# Changing a nanobody against an archaeal universal stress protein

The surface this nanobody covers on its target, an archaeal universal stress protein, spans a beta strand and the helices and loops around it. It offers backbone hydrogen bonding groups, hydrophobic side chains and charges of both signs.

Target sequence: MKILLGVGGSDHSRRALEETADRVRETGDELTVAIFRSEAVEAPLTDIEADVDEVLETHDVTAEVTRVSGHPGGELVTLADQEGYDRLVIGGGTRSPLGKIQLGSVAEFVVLNAETPVTLIR

Starting nanobody: EVQLVESGGGLVQPGGSLRLSCTASGMIYRILAMGWYRQAPGNQRELAATITSDGITNYADSVKGRFTISRDKNTVYLQMNSLKPEDTAVYYCHLLTEDPRGYLDIYWGQGTQVTVSS

Predicted complex (target, then binder):
């Protein structure tokens, strides 16, 4: 599979990155990590990228790492739908009861607009 | 992989009725919710109706009292009554599942056109 993972520097994003890296290591799927800056996270893109590189190295996974700008949800959807990805993965979801999922603005946009299947790692 | 097959759309006069159906197939560990979203030209995709695995329903205000959602295993139905021109849209089947690791997967159907016109 060809997997696109969105990482925005939140705790949910880091968990999603770690879980996806482990999965890719086991499956041999092709991974691209798209790094974005959200309004909720103050860390600069360089710090987020450094964290991504560290996790990929620790999990012994090779992946293309790219930065997206502008409207992160829109750019992620465009990449996933137009660049031939099989799945778009993003950190998100909730500690709320089943059936009520609280999402950040980027994850909510992705879920509502992507034609590519979306996986939320929570 | 999971596939959604929609049917039941078409052309209908104002005040008429249509019944949409959508069947999910493939390897599905657990269905959490199914439903219908709709998208008119130039608009964003918006909720029409959803139903959880526990039978809890949620409707957009614009369709309450006119639409009824129900589910039988992997098939979701939308009974649309008293249809209005503003209900004209492509209706997309929506599936929310959980895999054994607890990850949530969201799937969309290819869409079925509903047109309400004289």
């Amino acid at each position: 599979m060809k997997i696109l993972l969105g990482v925005g520097g939140s705790d949910h994003s880091r968990r999603a990155l770690e879980e996806t890296a482990d999965r890719v290591r086991e499956t041999g799927d092709e991974l691209t990590v798209a790094i974005f800056r959200s309004e909720a996270v103050e860390a600069p893109l360089t710090d987020i990228e450094a964290d991504v590189d560290e996790v990929l190295e620790t999990h012994d996974v090779t992946a293309e790492v790219t930065r997206v700008s502008g409207h992160p949800g829109g750019e992620l959807v465009t990449l996933a739908d137009q660049e031939g990805y099989d799945r778009l993965v993003i950190g998100g979801g909730t500690r709320s009861p089943l059936g009520k999922i609280q999402l950040g603005s980027v994850a909510e946009f992705v879920v509502l607009n992507a034609e590519t299947p979306v996986t939320l790692i929570r | 992989e999971v596939q959604l097959v929609e049917s039941g759309g078409g052309l209908v006069q104002p005040g008429g009725s249509l019944r949409l159906s959508c069947t999910a197939s493939g390897m599905i560990y657990r269905i959490l919710a199914m439903g219908w979203y709709r998208q008119a030209p130039g608009n964003q995709r918006e909720l029409a109706a959803t139903i959880t695995s526990d039978g809890i329903t949620n409707y957009a205000d614009s369709v309450k009292g006119r639409f009824t959602i129900s589910r039988d295993k992997n098939t979701v139905y939308l009974q649309m009554n008293s249809l209005k021109p503003e209900d004209t849209a492509v209706y997309y089947c929506h599936l929310l599942t959980e895999d054994p690791r607890g990850y949530l997967d969201i799937y969309w159907g290819q869409g079925t056109q509903v047109t309400v016109s004289s």

Numbering runs sequentially along each chain, not by an antibody scheme. The binder starts out making most of its contacts through CDR3, its third antigen-binding loop. The structures are computed, as is each change's effect on binding; nothing is measured.

## Trial 1: L104I

What happens when the binder's Leu104, in CDR3, becomes isoleucine?

Result: Predicted affinity falls. Leu104 packs against target Arg122 and shares a backbone hydrogen bond with target Leu120. The variant cannot be placed reliably, but isoleucine's branch next to the backbone may fit poorly here.

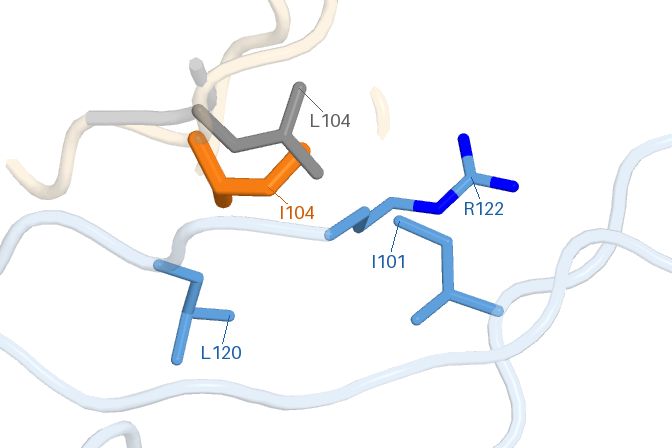
L104I, with the old side chain gray, the new one orange, and target Ile101, Leu120 and Arg122 blue. The close-ups each come from a single predicted structure, whose polar contacts are dashed; the text goes by what most predictions agree on, which may be fewer bonds.

## Trial 2: E98N + Y103H + Y107G

How do asparagine, histidine and glycine fare together in CDR3?

Result: They are expected to reduce affinity sharply. Originally, binder Glu98 forms a salt bridge with target Arg122, binder Tyr103 hydrogen bonds to target Glu19, and binder Tyr107 rests on target Pro117. No dependable pose emerges, and no single change can be blamed.

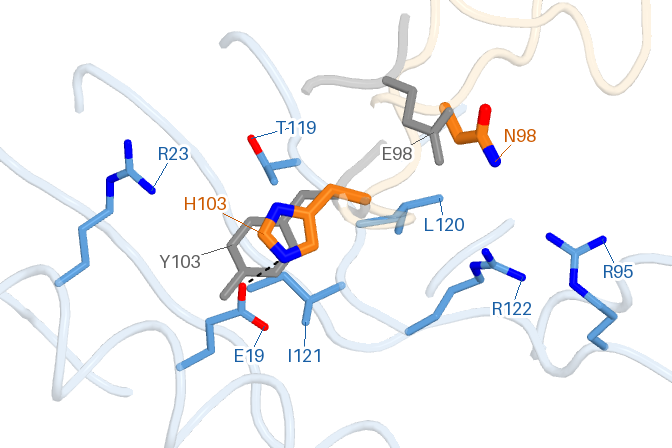
Y103H and E98N near target Glu19, Thr119, Ile121 and Arg122.

## Trial 3: L32R

What does arginine do at binder position 32, in CDR1?

Result: It lowers predicted affinity. Binder Leu32 has no lasting contact with the target and the variant's placement is uncertain, so contacts do not explain the loss.

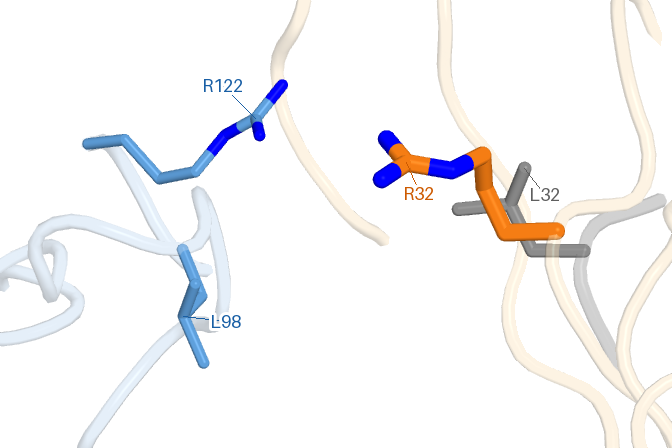
L32R with target Leu98 and Arg122.

## Trial 4: Y103D

What if the binder's Tyr103 becomes a small, acidic aspartate?

Result: Predicted affinity rises, and Y103D enters the working design. Tyrosine's hydrogen bond to target Glu19 gives way to a salt bridge with target Arg23, while packing against target Thr119 and Ile121 persists. Binder Arg101 also settles against that arginine. The new charge pair plausibly drives the gain.

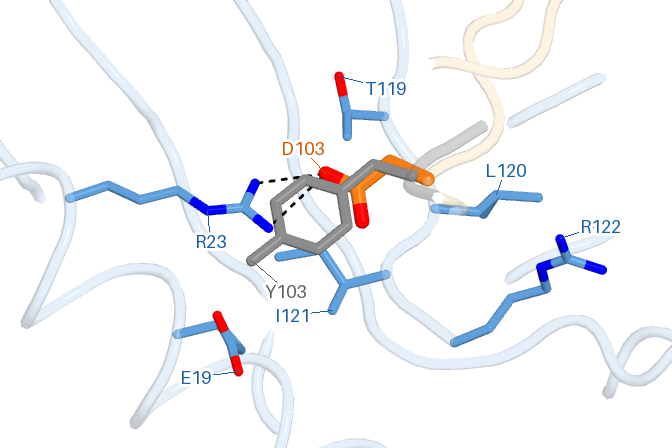
Y103D among target Glu19, Arg23, Thr119 and Ile121.

## Trial 5: D103L

How does leucine compare with the binder's new Asp103?

Result: Predicted affinity falls steeply, and no reliable pose is found. Leucine resembles aspartate in shape but cannot form a salt bridge with target Arg23, suggesting that this site needs a polar group.

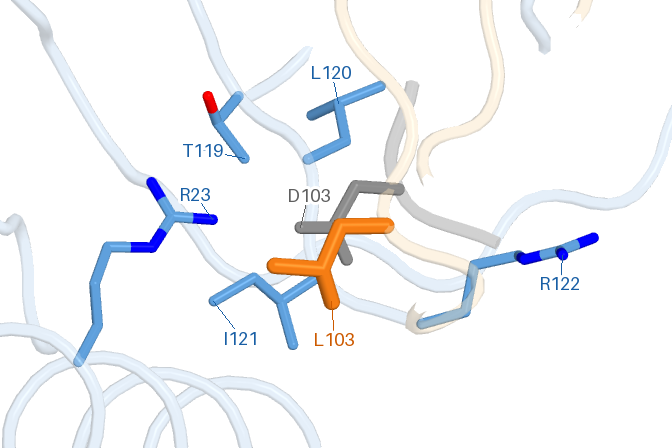
D103L beside target Arg23, Thr119 and Ile121.

## Trial 6: D105Y

What follows from replacing CDR3's Asp105 with tyrosine?

Result: The change is expected to reduce affinity. Aspartate makes a salt bridge with target Arg87 and a hydrogen bond with target Thr119. Tyrosine instead lies against both and hydrogen bonds to target Arg23. Neighboring contacts also shift, and the gains apparently fail to repay the lost bonds.

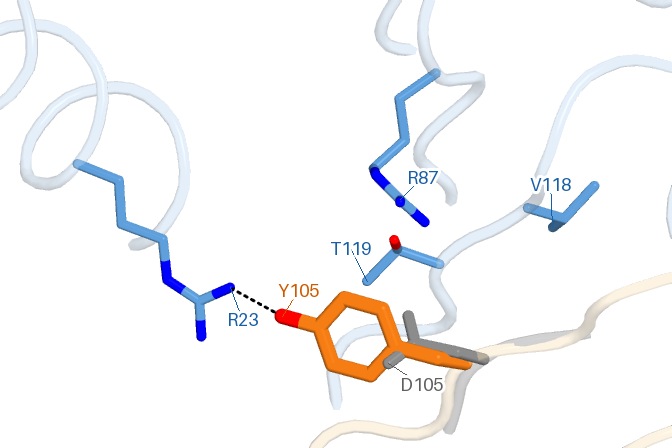
D105Y with target Arg23, Arg87 and Thr119.

## Trial 7: R101H + D103S + Y107H

What do two histidines and a serine do in CDR3?

Result: Together they lower predicted affinity. Binder His101 still leans on target Arg23, binder Ser103 replaces a salt bridge with hydrogen bonds to target Glu19 and Arg23, and binder His107 loses touch with target Pro117. A new salt bridge from binder Asp99 to target Arg23 seems insufficient, though the individual effects cannot be separated.

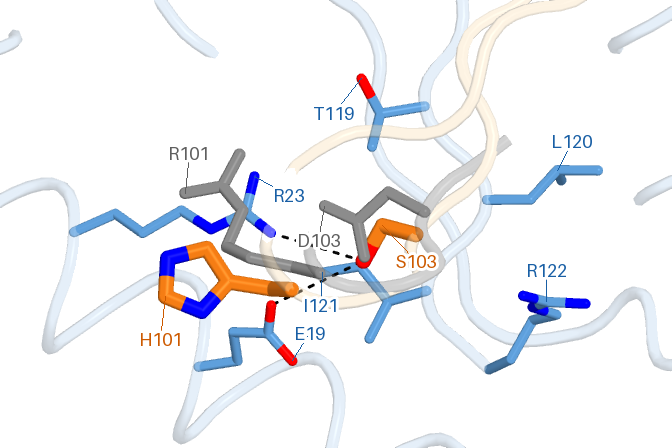
D103S and R101H near target Glu19, Arg23 and Ile121.

## Trial 8: D103W

How does bulky tryptophan fare at binder position 103?

Result: Predicted affinity is about unchanged, so aspartate stays. Tryptophan gives up the salt bridge but hydrogen bonds to target Glu19 and spreads over target Glu19, Arg23, Thr119 and Ile121. A broad ring with a polar group may be worth about as much as the charge pair.

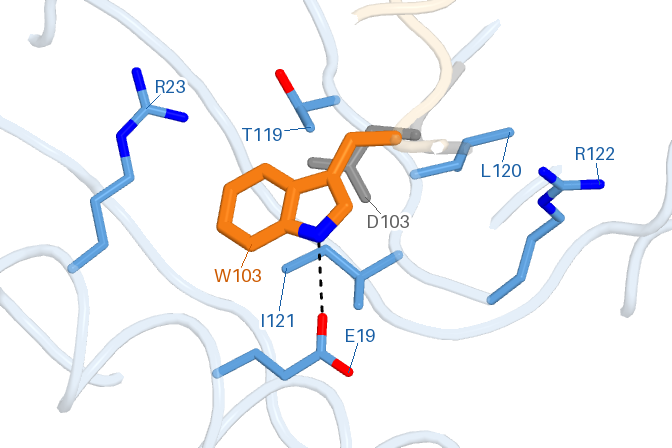
D103W among target Glu19, Arg23, Thr119 and Ile121.

## Trial 9: L104E

What if the binder's Leu104 becomes negatively charged glutamate?

Result: Predicted affinity falls. Glutamate keeps the backbone hydrogen bond and gains salt bridges with target Arg95 and Arg122, but loses leucine's packing against target Ile101, Leu120 and Arg122. Hydrophobic fit appears to matter more here than charge pairing.

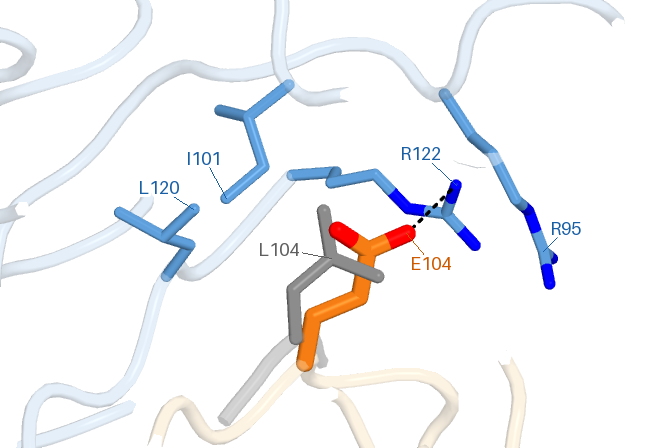
L104E with target Arg95, Ile101, Leu120 and Arg122.

## Trial 10: L104V

And valine at that same position?

Result: It is expected to reduce affinity greatly, and its pose is unresolved. Valine branches next to the backbone like isoleucine and is also shorter, so it probably cannot match leucine's reach toward target Ile101, Leu120 and Arg122.

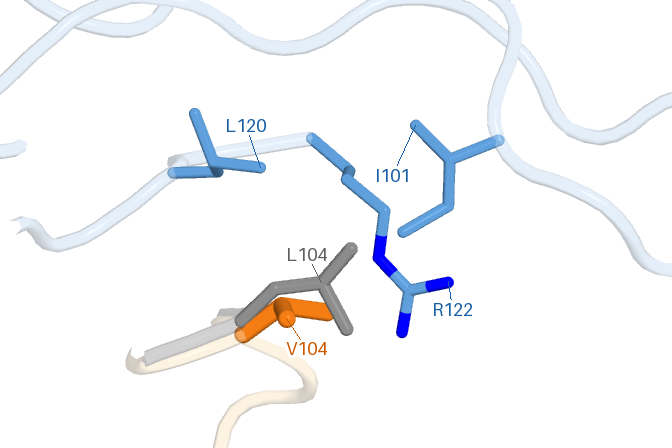
L104V beside target Ile101, Leu120 and Arg122.

## Trial 11: Y107N

How does asparagine compare with Tyr107 at the end of CDR3?

Result: Predicted affinity drops. Tyrosine packs against target Pro117, which asparagine only grazes. Aromatic rings pair well with proline, so losing that surface is the likely cost.

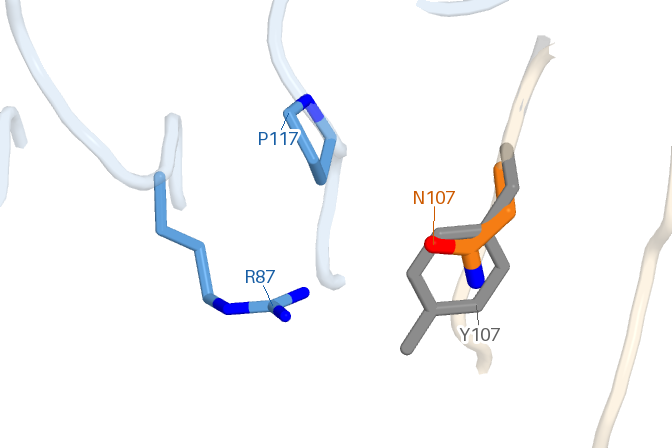
Y107N with target Arg87 and Pro117.

## Trial 12: L96H

What happens when CDR3's Leu96 becomes histidine?

Result: Predicted affinity falls sharply. Leucine touches target Ile101, and a polar ring may suit those hydrophobic surroundings poorly. With no trustworthy pose for the variant, the cause stays uncertain.

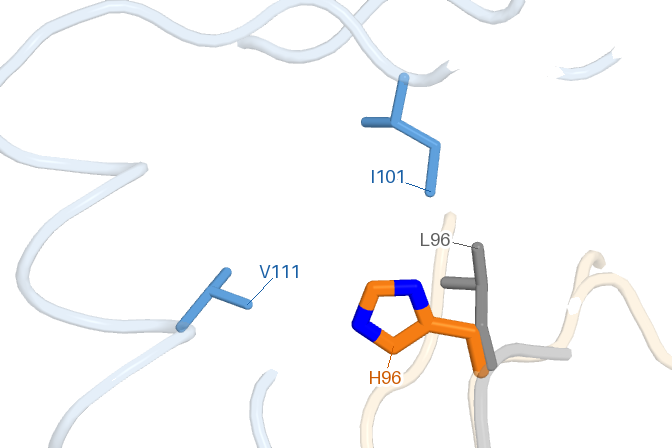
L96H near target Ile101 and Val111.

## Trial 13: I106Y

What does tyrosine do in place of CDR3's Ile106?

Result: It is expected to enhance affinity greatly, and I106Y joins Y103D in the working design. Tyrosine keeps the backbone hydrogen bond to target Val118 and the contact with target Val111, though packing against target Val118 and Leu120 lapses. Binder Trp108 now meets target Leu112, while binder Leu96 leaves target Ile101. The ring may reseat the binder on this hydrophobic patch, but the contacts only partly explain so large a gain.

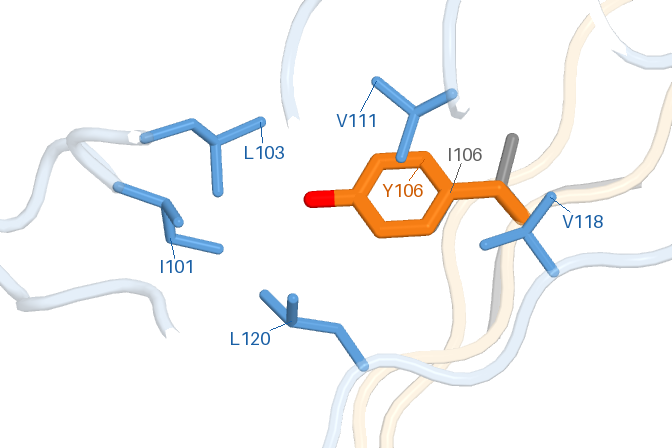
I106Y among target Ile101, Leu103, Val111, Val118 and Leu120.

## Trial 14: R101Y

What if CDR3's Arg101 becomes tyrosine?

Result: Predicted affinity falls steeply. Both side chains lie against target Arg23, and tyrosine removes a close pairing of positive charges, which would ordinarily help. Binder Tyr37 loses contact with target Leu112, but the size of the drop is largely unexplained.

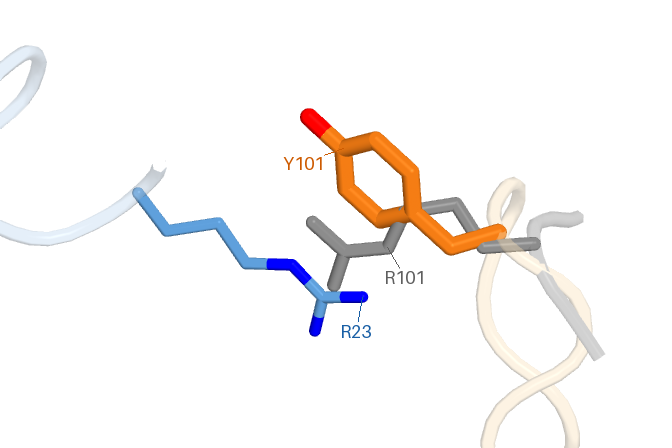
R101Y beside target Arg23.

## Trial 15: N58D

What is the effect of aspartate at binder position 58, in CDR2?

Result: Predicted affinity holds roughly steady, and the change is not kept. Neither side chain makes a persistent target contact, which probably accounts for the indifference.

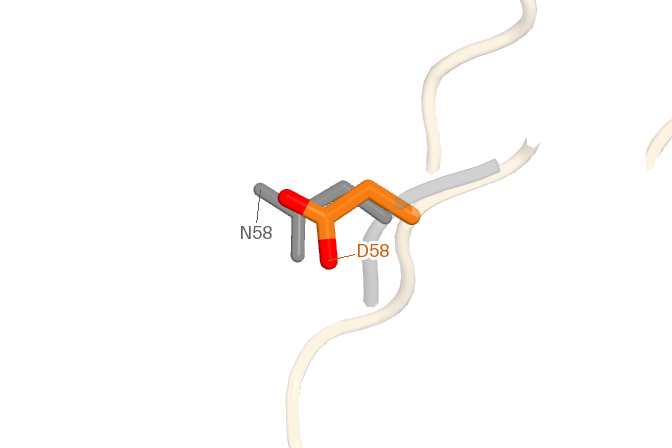
N58D, with no target residue near enough to draw.

## Trial 16: R101Y + D103Y + D105N

How does CDR3 fare when three charged residues become neutral?

Result: Predicted affinity rises, and all three changes enter the working design. Binder Tyr101 rests on target Arg23 and hydrogen bonds to target Glu26. Binder Tyr103 hydrogen bonds to target Glu19 and Arg23 while covering target Thr119 and Ile121. Binder Asn105 hydrogen bonds to target Arg87 and Thr119, and binder Tyr106 gains contact with target Leu120.

This network may outweigh the two lost salt bridges. Since R101Y alone is strongly unfavorable, the changes seem to depend on one another, and none earns the credit individually.

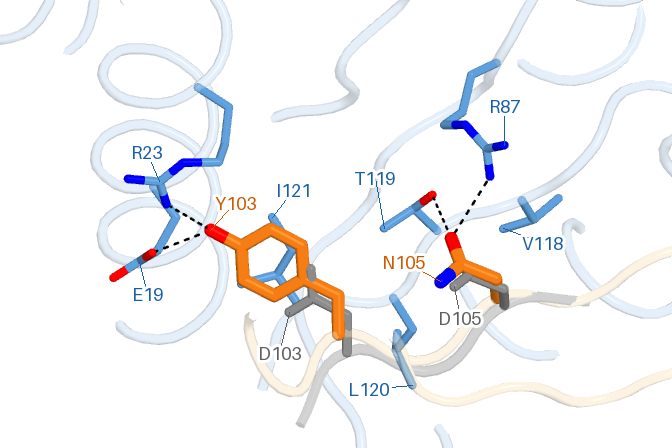
D103Y and D105N with target Glu19, Arg23, Arg87, Thr119 and Ile121.

## Trial 17: Y103T

What happens when the binder's restored Tyr103 becomes threonine?

Result: A large fall in predicted affinity follows, with no settled pose. Threonine has a hydroxyl, but presumably lacks both tyrosine's reach toward target Glu19 and Arg23 and aspartate's compensating charge.

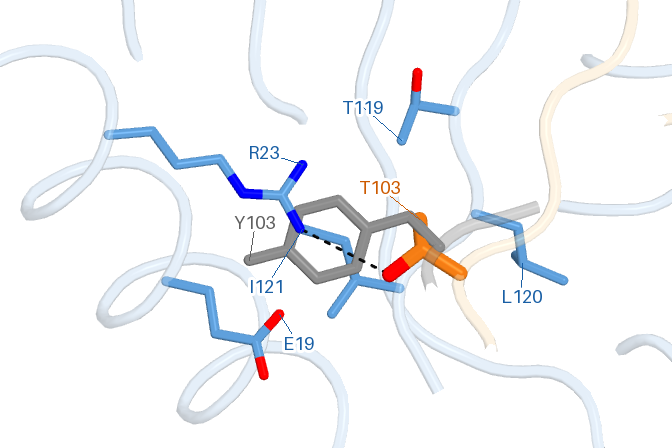
Y103T near target Glu19, Arg23, Thr119 and Ile121.

## Trial 18: Y103K

How does lysine fare at binder position 103?

Result: It is expected to reduce affinity greatly, and the complex cannot be modelled with confidence. Lysine could pair with target Glu19, but it lacks tyrosine's flat packing surface and may be repelled by target Arg23.

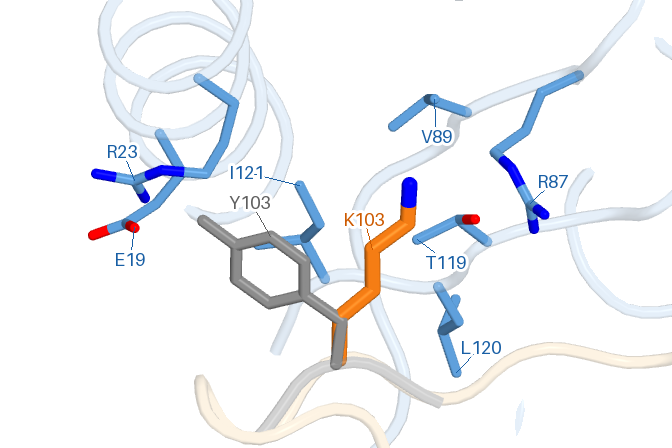
Y103K laid onto the earlier design's pose, with target Glu19, Arg23, Thr119 and Ile121.

## The resulting design

The best design overall comes from trial 16 and has far higher predicted affinity than the start. It carries R101Y + D105N + I106Y, with position 103 back at tyrosine, and its interface is modelled with confidence.

Final nanobody: EVQLVESGGGLVQPGGSLRLSCTASGMIYRILAMGWYRQAPGNQRELAATITSDGITNYADSVKGRFTISRDKNTVYLQMNSLKPEDTAVYYCHLLTEDPYGYLNYYWGQGTQVTVSS

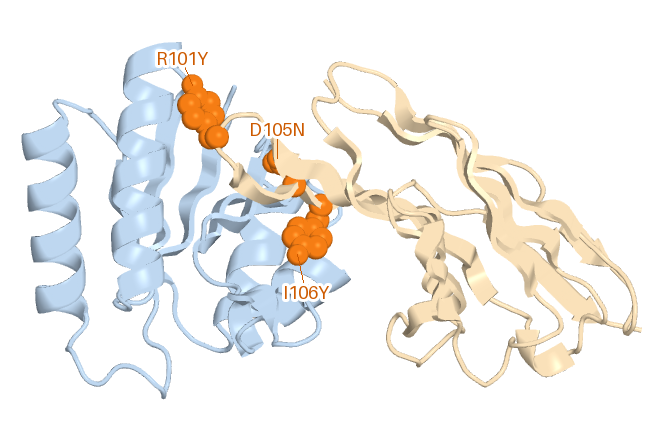
The whole final complex, with the target pale blue, the binder pale orange and side chains that differ from the start as orange spheres.

## What does this target want from a binder?

The predictions favor a CDR3 that pairs with the target's strand, with binder positions 104 and 106 bonding to the backbone of target Leu120 and Val118. They prefer leucine at 104, tyrosine at 106 against target Val111, and tyrosine at 107 over target Pro117. Binder Trp108 adds a hydrogen bond to the backbone of target Val111.

Binder position 103 does best when it both covers target Thr119 and Ile121 and makes a polar bond to target Glu19 or Arg23, as tyrosine, tryptophan and aspartate do. Binder position 105 suits a small polar side chain, aspartate or asparagine, facing target Arg87 and Thr119. The binder's Tyr101 is favored only in combination with its Tyr103 and Asn105.

In the binder, the predictions argue against isoleucine, valine or glutamate at 104, leucine, threonine or lysine at 103, tyrosine at 105, asparagine at 107, histidine at 96 and arginine at 32. Extra salt bridges appear to be a poor trade when they cost hydrophobic packing along the strand.